# Reshaping an antibody surface against a DUF2513 domain protein

The most distinctive feature of this site is a tryptophan, a broad aromatic side chain in a loop of the target, with two neighboring aspartates a few residues further on. An antibody that settles here has to cover a greasy ring and answer a concentration of negative charge at once. The target is a DUF2513 domain-containing protein from *Oceanithermus* sp., and the binder is an antibody Fv made of VH and VL. The structures and the changes in binding described here are a computational model's predictions, not observations.

Target sequence: MELDWELFNSILKRVESMPPGDWLQLDDPLEVEHALLLRDGGLVELLDVSTHDGKAVVIKRLTLQGHNYLNHIRNETVYRKLKEYVAQSGGRFAFDVILALAKKYALGLMS

Starting antibody, VH and VL: VH: EVQLVESGGGLVQPGGSLRLSCAASGFTFSDYSMSWVRQAPGKGLEWVSVIYVTGRTNYADSVKGRFTISRHNSKNTLYLQMNSLRAEDTAVYYCARLDNNLDVWGQGTTVTVSS VL: DIVMTQSPSFLSASVGDRVTITCRASQGIRKFQLAWYQQKPGKAPKLLIYAASKLKSGVPSRFSGSGSGTEFTLTISSLQPEDFATYYCQQRNSYGRYTFGQGTKLEIK

The predicted pose of the binder on its target:
Amino acid sequence: MELDWELFNSILKRVESMPPGDWLQLDDPLEVEHALLLRDGGLVELLDVSTHDGKAVVIKRLTLQGHNYLNHIRNETVYRKLKEYVAQSGGRFAFDVILALAKKYALGLMS
Amino acid sequence: EVQLVESGGGLVQPGGSLRLSCAASGFTFSDYSMSWVRQAPGKGLEWVSVIYVTGRTNYADSVKGRFTISRHNSKNTLYLQMNSLRAEDTAVYYCARLDNNLDVWGQGTTVTVSS
Amino acid sequence: DIVMTQSPSFLSASVGDRVTITCRASQGIRKFQLAWYQQKPGKAPKLLIYAASKLKSGVPSRFSGSGSGTEFTLTISSLQPEDFATYYCQQRNSYGRYTFGQGTKLEIK
């Protein structure tokens, strides 16, 4: 399975838009796998609600790291630089590198 | 402002085909999964199909193999291609936005399958 | 698929009455899987309650939902003229498949 950077971003934005106390259910296999990777990366908290014949997750909230990442990529310059990195990788990007670059580019703009 | 408008319904003979369209506005269409739900005259609601943001699809058993859901994100349009139509497919067809639940519905378009 | 069975299928009541509609699932489901919809004649359904008990924005507080496992209820605490409609429960399973109850038609007495 190739990672889809814009799918990661879409999932995170949908979670951010939720009212407090709500959650996002995902049961498309590709979305589920991306959500599990976001959980492993520390960006979301989720509950695995899979059954015998189907995978599903319920994303409860963004973590602080998830919020910070989204805030960094709201800057058009940061987003564009990350998009270029992802394009150059041919879809084989490392998400921990994405997080580090987002922070690096955001900090560079503060000075 | 979030709005869904179905079109393409009509009268068709058994075994025929019809393509429904659903025009979306007032939201970023590509960010949402979309569904079709139908309602036969005087009957309850029946889920028909879903298409996810990823392009993956799922279908009710009653329509699987005959109906194809698709989307064109740059046109903000959802489609339902209906083939091998049967009398029991006669219904009002609604498109709906999936946001955990079916939170926005169109007004529906009527399909009548009759000889 | 999970079969959703509503009772009663038909209910006649007066303005001001308290009404309760029951939805039974053929197997246990989680609260987040269950929703209630209202449909008026000639109109599309609209979402009332999600996650068994959470009110959709703009839905009057006289509507409430409760239940768990296989039994869920929709309650209208003081019926208003605009509440005469057909009500559907619906579940969404972990496969992304939906089933609706057969509906409960609520009419004015």

Residues are numbered sequentially along each chain. The tryptophan is target Trp23, and the aspartates are target Asp27 and Asp28. In the starting model, VL Phe32, Ala51 and Lys54 lie against Trp23, while VH Tyr52, VH Arg56 and VL Arg92 engage the aspartates. VH Asn100 reaches the strand beginning at target Leu24. Each mutant is compared with the best design so far, called the reference, which at first is the starting antibody.

## 1. VH Asn100→Pro + VL Ser94→Phe

The first mutant carries two edits. VH Asn100, in CDR-H3, hydrogen-bonds to the backbone of target Trp23 and Gln25 and packs against Leu24. VL Ser94, in CDR-L3, hydrogen-bonds to target Thr51. Here's my read on the pair: probably a loss in affinity, so the reference stands. Neither new residue is placed with confidence. Proline and phenylalanine both lack the polar side-chain groups they replace, which may be the cost, though the two edits cannot be separated.

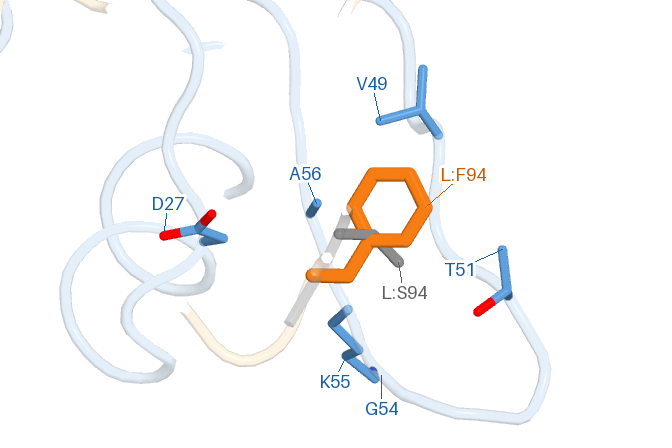
Close-up of VL Ser94→Phe near target Asp27, Val49, Thr51 and Gly54, with the old side chain gray, the new one orange and the target's residues blue. In every panel, a dashed line is a polar contact in that particular model; some don't hold up in repeat predictions, and the text doesn't count them.

## 2. VL Lys54→Leu

VL Lys54, in CDR-L2, lies along target Trp23. When leucine is modeled in its place, the complex with the target is predicted to be essentially unaffected, and the edit is not carried forward. Leu54 still covers Trp23. The ring probably accepts either the carbon chain of lysine or the apolar side chain of leucine. Small contact changes elsewhere, at VL Arg30, VH Val53 and VL Tyr95, bring no clear net effect.

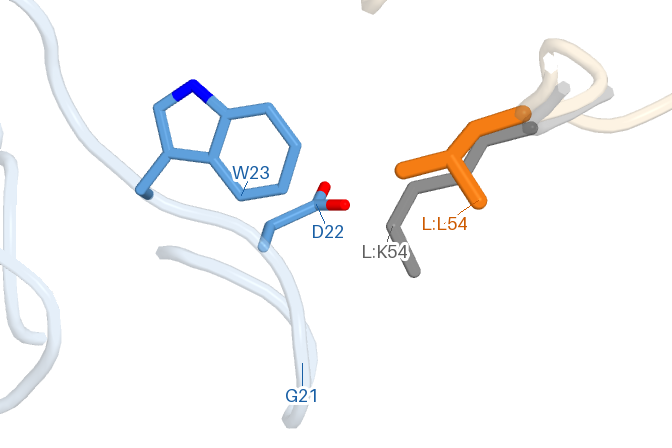
Close-up of VL Lys54→Leu beside target Gly21, Asp22 and Trp23.

## 3. VL Arg30→Pro

VL Arg30, in CDR-L1, only grazes target Leu47 and Val49. VL Arg30→Pro against the target: no effect expected, and the reference keeps its arginine. Pro30 rests on target Thr51 instead, while the neighboring VL Phe32 gives up its contact with Gln25. An arginine with so little contact probably has little to lose.

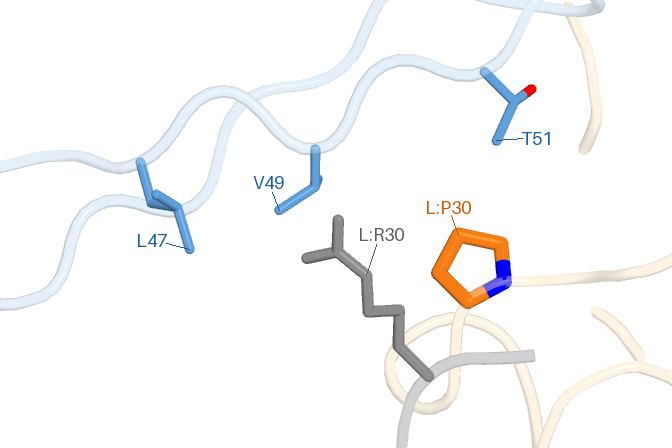
Close-up of VL Arg30→Pro with target Leu47, Val49 and Thr51.

## 4. VL Arg92→Lys

VL Arg92, in CDR-L3, forms a salt bridge with target Asp27 and packs on Gln25. Here's my read on lysine at this position: probably a loss in affinity, and the edit is dropped. The model gives Lys92 no dependable placement. Since lysine is also positively charged, charge alone is apparently not enough; arginine's larger, flatter charged group may suit this spot better.

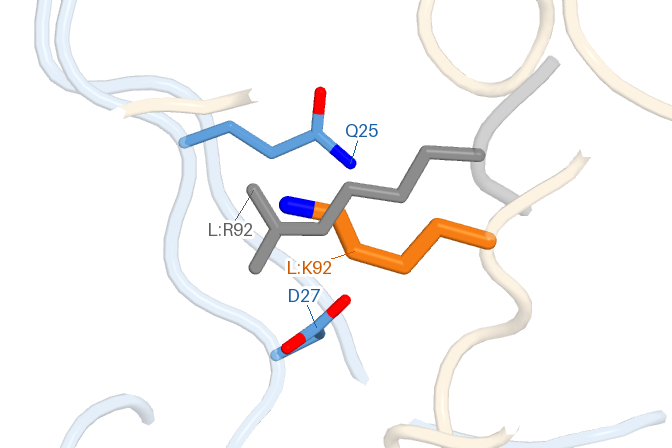
Close-up of VL Arg92→Lys with target Gln25 and Asp27.

## 5. VH Asn100→Trp

This mutant returns to VH Asn100, with its hydrogen bonds to the backbone of target Trp23 and Gln25, and changes nothing else. When tryptophan is modeled there, the complex is predicted to be destabilized, and asparagine stays in the reference. Trp100 has no trustworthy position. A bulky, mostly apolar side chain is probably a poor substitute for a compact amide.

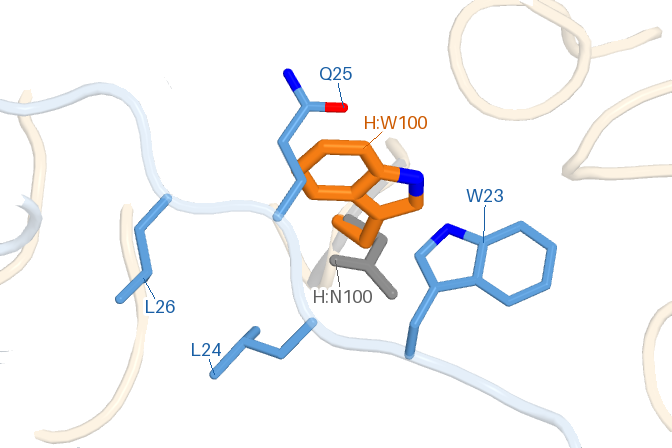
Close-up of VH Asn100→Trp, laid onto the earlier design's pose, with target Trp23, Leu24, Gln25 and Leu26.

## 6. VH Arg56→Phe + VL Ser94→Asp

VH Arg56, in CDR-H2, makes a salt bridge with target Asp28 and also packs on Pro29. VL Ser94 supplies its hydrogen bond to Thr51. This pair against the target: unfavorable, by prediction, and the reference is unchanged. Both replacements are left without a reliable pose. The mutant removes a positive charge and adds a negative one near an acidic surface, a plausible reason for the loss, but the share of each edit is unknown.

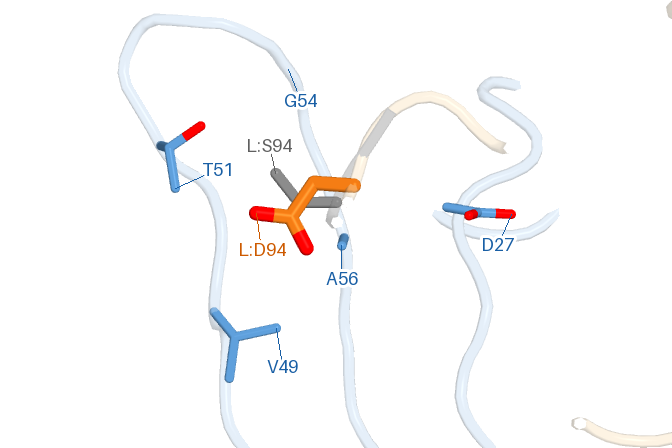
Close-up of VL Ser94→Asp near target Asp27, Val49, Thr51 and Gly54.

## 7. VH Thr54→Asp + VL Asn93→Ile

VH Thr54, in CDR-H2, hydrogen-bonds to target Asp28 and packs among Leu7, Asp28, Leu30 and Glu31. VL Asn93, in CDR-L3, makes only marginal contact with Gln25 and Asp27. Here's my read on the combination: probably a loss in affinity, and neither edit is kept. No firm contacts can be assigned to Asp54 or Ile93. An aspartate so close to Asp28 and Glu31 would be expected to meet repulsion, though the isoleucine may contribute too.

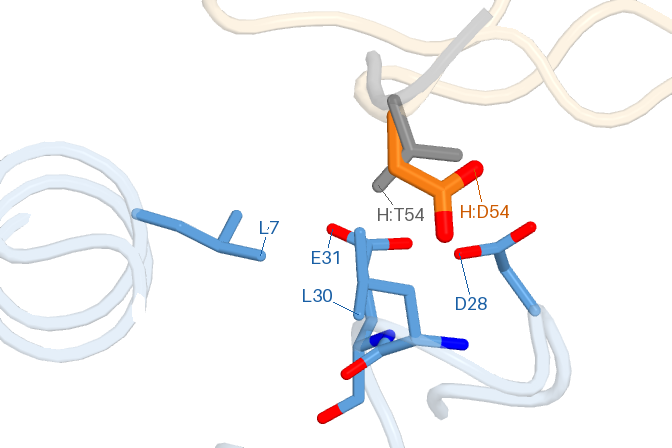
Close-up of VH Thr54→Asp, laid onto the earlier design's pose, with target Leu7, Asp28, Leu30 and Glu31.

## 8. VL Arg92→His

VL Arg92 and its salt bridge with target Asp27 are tested again, this time with histidine. When the edit is modeled, the complex is predicted to be destabilized, and arginine is retained. The placement of His92 is uncertain. Histidine is shorter and mostly uncharged at neutral pH, so it is probably a weaker partner for an aspartate.

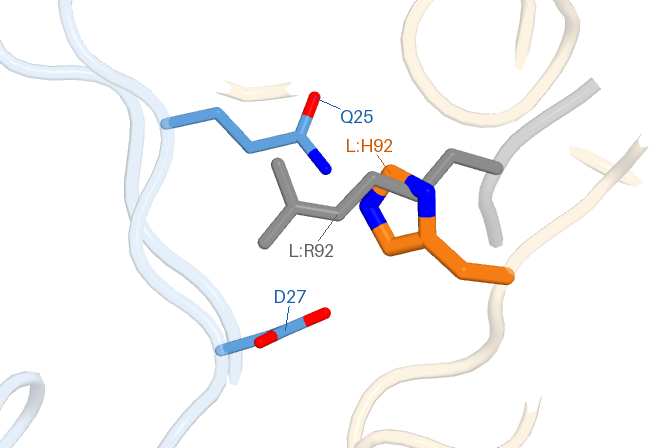
Close-up of VL Arg92→His with target Gln25 and Asp27.

## 9. VH Arg56→Gln + VH Asn100→Gly

Both edits fall in VH. Arg56 provides the salt bridge to target Asp28, and Asn100 the hydrogen bonds to the backbone of Trp23 and Gln25. The double edit against the target: unfavorable, according to the model, and the reference holds. Neither Gln56 nor Gly100 is confidently positioned. Glutamine has no charge and glycine has no side chain to replace the amide, so either edit, or both, could account for the loss.

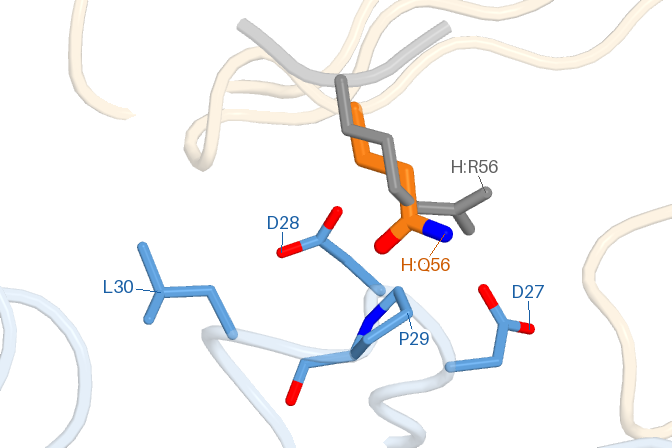
Close-up of VH Arg56→Gln, laid onto the earlier design's pose, with target Asp27, Asp28, Pro29 and Leu30.

## 10. VH Arg56→Glu + VL Lys54→Tyr

Here the VH residue paired with target Asp28 has its charge reversed, while the VL lysine resting on Trp23 becomes aromatic. Here's my read on the two together: probably a loss in affinity, and both are set aside. The model commits to no pose for either residue. Glutamate facing Asp28 would put like charges together, a likely penalty, but the tyrosine's effect is not isolated.

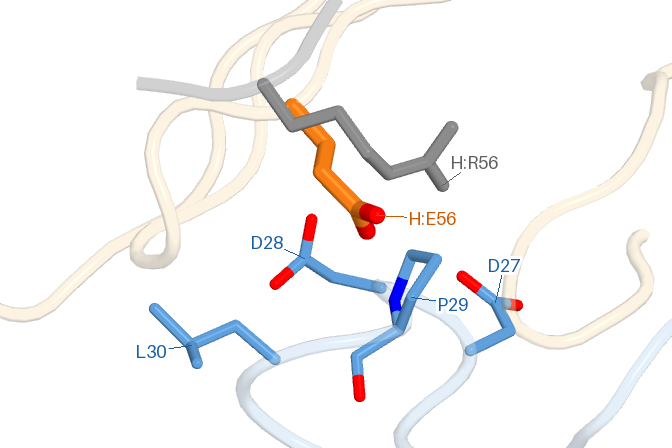
Close-up of VH Arg56→Glu, laid onto the earlier design's pose, with target Asp27, Asp28, Pro29 and Leu30.

## 11. VH Val53→Lys + VL Arg92→Thr

VH Val53, in CDR-H2, packs on target Glu31; VL Arg92 holds Asp27 through its salt bridge. When both edits are modeled, the complex is predicted to be destabilized, and the reference remains as it was. Lys53 and Thr92 both lack a settled position. Lysine might have been expected to suit Glu31, but threonine cannot supply the charge that arginine offers Asp27, which may outweigh any benefit.

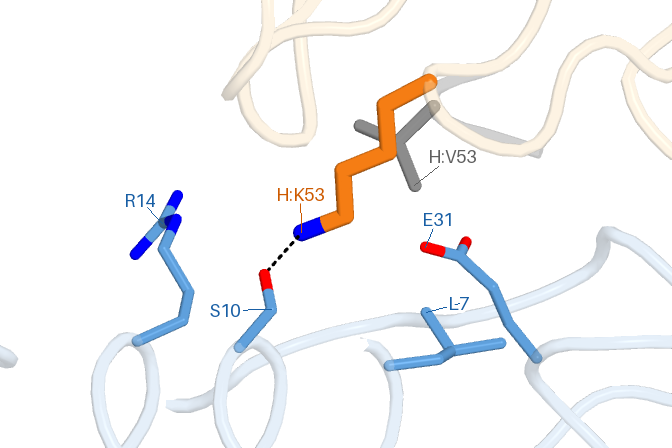
Close-up of VH Val53→Lys with target Leu7, Ser10, Arg14 and Glu31.

## 12. VH Arg56→Asn

VH Arg56, still bridged to target Asp28 and packed on Pro29, is now edited alone. VH Arg56→Asn against the target: strongly favorable, by prediction, and this mutant becomes the reference. Asn56 hydrogen-bonds to Asp28 and packs on it. Elsewhere, VL Lys54 gains a salt bridge with Asp22, while VL Ser94 loses its hydrogen bond to Thr51. A small polar side chain evidently can serve Asp28 in the model, but exchanging a salt bridge for a hydrogen bond does not by itself explain so large a gain.

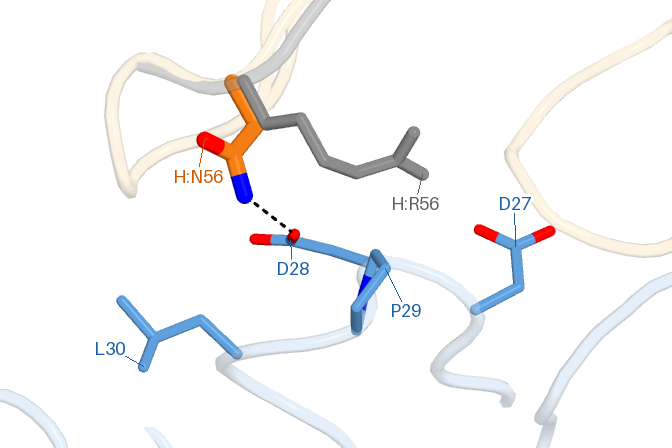
Close-up of VH Arg56→Asn with target Asp27, Asp28, Pro29 and Leu30.

## 13. VH Tyr52→Leu

VH Tyr52, in CDR-H2, hydrogen-bonds to target Asp27 and packs on Asp28. Here's my read on leucine in its place: probably a large loss in affinity, so tyrosine stays. Leu52 finds no well-defined pose. Leucine has no hydroxyl group and cannot form the hydrogen bond to Asp27, which is the likeliest cause.

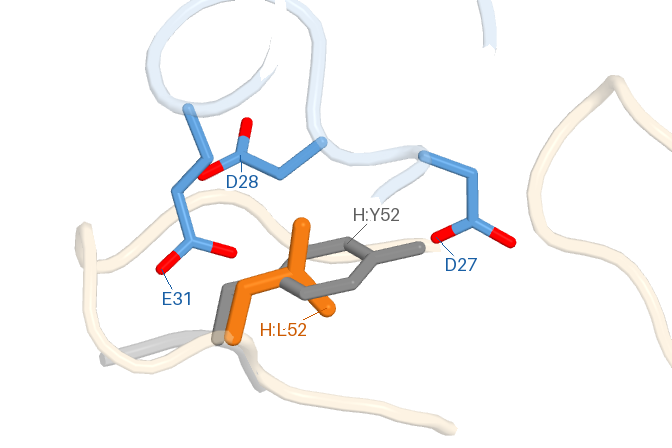
Close-up of VH Tyr52→Leu, laid onto the earlier design's pose, with target Asp27, Asp28 and Glu31.

## 14. VH Asn56→Tyr

VH Asn56, now part of the reference, holds target Asp28 through a hydrogen bond. When tyrosine is modeled there, the complex is predicted to be strongly destabilized, and asparagine is kept. Tyr56 packs on Pro29 but no longer engages Asp28, while VL Tyr95 picks up a contact with Gly54. Contact with proline probably does not repay the lost polar interaction.

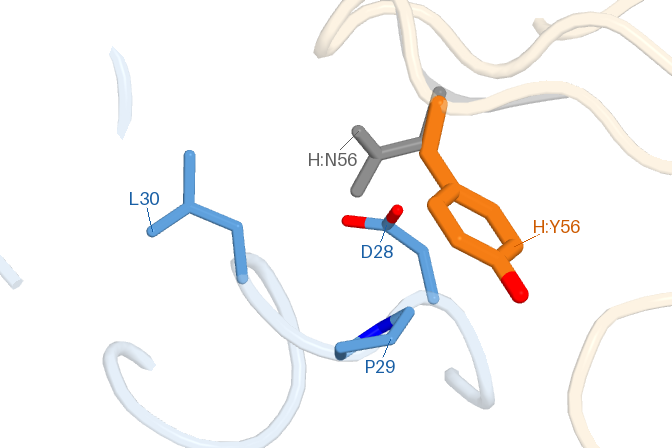
Close-up of VH Asn56→Tyr with target Asp28, Pro29 and Leu30.

## 15. VL Gln33→Asn + VL Asn93→Ser

VL Gln33, in CDR-L1, has no steady contact with the target, and VL Asn93 barely meets Asp27. This pair against the target: favorable, by prediction, and both edits enter the reference. Asn33 hydrogen-bonds to Gln25 and to the backbone of Val49, and Ser93 hydrogen-bonds to Asp53. These new polar contacts probably help, despite losses at VH Thr54, VL Phe32 and VL Tyr50 and the approach of VL Asp1 to like-charged Asp53. The gain belongs to the pair, not to either edit alone.

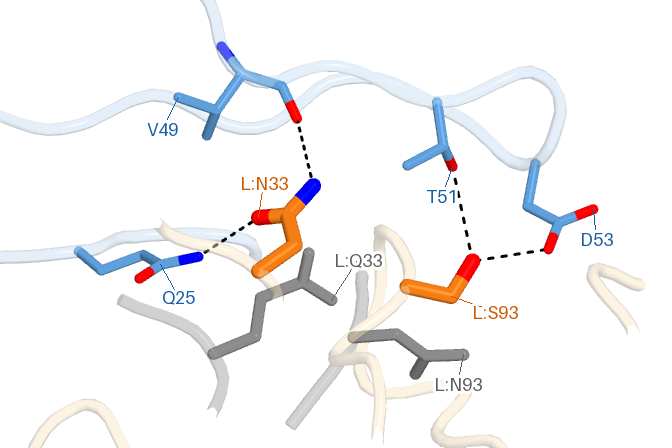
Close-up of VL Gln33→Asn and VL Asn93→Ser with target Gln25, Val49, Thr51 and Asp53.

## 16. VL Arg30→His

In the current reference, VL Arg30 hydrogen-bonds to the backbone of target Asp48 and packs on Val49. Here's my read on histidine here: probably a gain in affinity, and the edit is carried forward. His30 gives up that hydrogen bond but packs on both Leu47 and Val49, and VL Phe32 adds contact with Lys60 and a backbone hydrogen bond to Gln25. An aromatic ring may simply suit this apolar patch better than a charged chain.

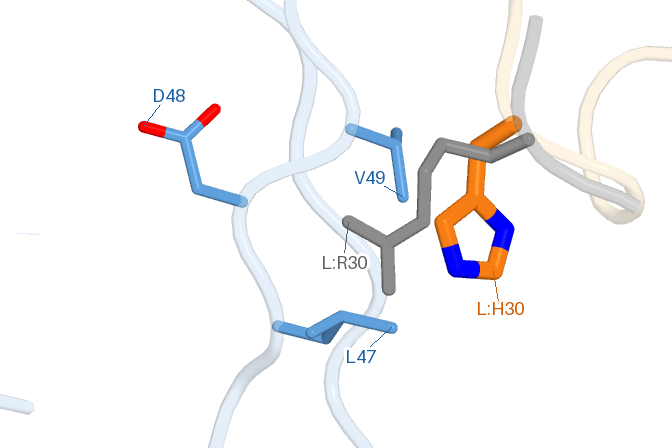
Close-up of VL Arg30→His with target Leu47, Asp48 and Val49.

## 17. VL Tyr95→Arg

VL Tyr95, in CDR-L3, packs on target Pro29. When arginine is modeled there, the complex is predicted to be essentially unaffected, and the reference keeps tyrosine. Arg95 still packs on Pro29 and forms a backbone-to-backbone hydrogen bond with Asp27, while VL Ser94 gains hydrogen bonds to the backbone of Asp53 and Gly54. Why these additions bring no predicted benefit is not clear from the contacts.

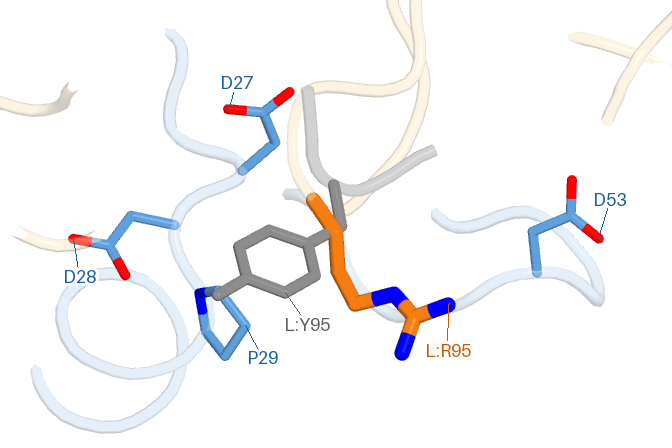
Close-up of VL Tyr95→Arg with target Asp27, Asp28, Pro29 and Asp53.

## 18. VL Asn33→Asp + VL Ser93→Asp

VL Asn33 hydrogen-bonds to target Gln25 and to the backbone of Val49, and also packs on Val49. VL Ser93 now sits only at the margin of Val49, Thr51 and Gly54. The two aspartates against the target: strongly unfavorable, by prediction, and neither is adopted. Both are without a confident placement. Two more negative charges near an already acidic surface are a likely source of the loss, although the edits are not tested separately.

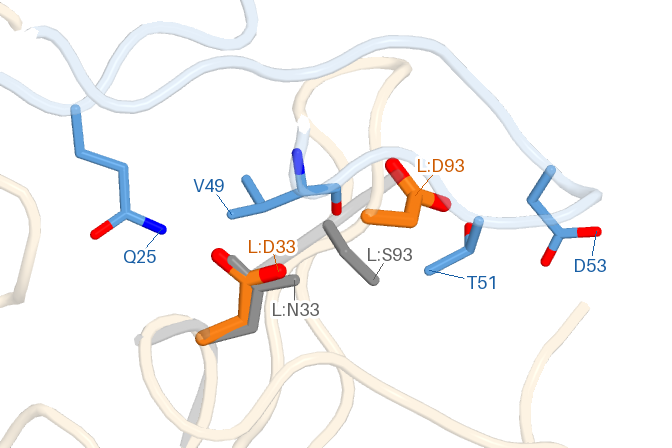
Close-up of VL Asn33→Asp and VL Ser93→Asp, laid onto the earlier design's pose, with target Gln25, Val49, Thr51 and Asp53.

## The final design

The best design is the mutant from section 16. It differs from the starting antibody by VH Arg56→Asn, VL Arg30→His, VL Gln33→Asn and VL Asn93→Ser, and its predicted binding is far better than that of the start.

Final antibody, VH and VL: VH: EVQLVESGGGLVQPGGSLRLSCAASGFTFSDYSMSWVRQAPGKGLEWVSVIYVTGNTNYADSVKGRFTISRHNSKNTLYLQMNSLRAEDTAVYYCARLDNNLDVWGQGTTVTVSS VL: DIVMTQSPSFLSASVGDRVTITCRASQGIHKFNLAWYQQKPGKAPKLLIYAASKLKSGVPSRFSGSGSGTEFTLTISSLQPEDFATYYCQQRSSYGRYTFGQGTKLEIK

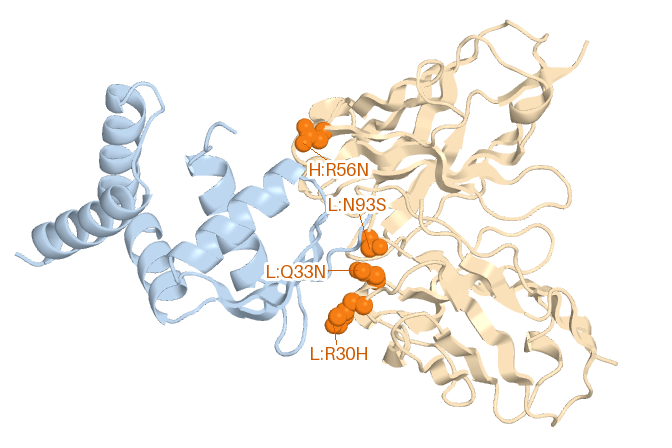
The whole final complex, with the target pale blue, the binder pale orange and the side chains that differ from the start shown as orange spheres.

## What this target wants from a binder

The predictions favor a polar, carefully sized answer to the two aspartates. At VH 52, tyrosine hydrogen-bonds to target Asp27, and leucine is much worse. At VH 56, asparagine is preferred to arginine and strongly preferred to tyrosine; phenylalanine, glutamine and glutamate also fare poorly there, but only in company with other edits. At VL 92, arginine pairs with Asp27 better than lysine or histidine does, so positive charge alone does not suffice.

The strand after Trp23 calls for a compact amide at VH 100, where asparagine reaches the backbone of Trp23 and Gln25. Tryptophan is worse there, and proline and glycine appear only in unfavorable pairs. Trp23 itself wants cover and is less particular about its source: lysine and leucine at VL 54 are predicted to be equivalent. VL 95 is similarly tolerant of tyrosine or arginine.

Around target Leu47 and Val49, histidine at VL 30 is favored over arginine, while proline merely matched arginine in the starting design. Asparagine at VL 33 with serine at VL 93 is a favorable pair whose individual shares remain unknown.

The clearest thing to avoid is added negative charge. Every mutant that introduces aspartate or glutamate is predicted to bind less well, which fits the acidic character of the site, though each also carries a second edit and the warning is correspondingly cautious.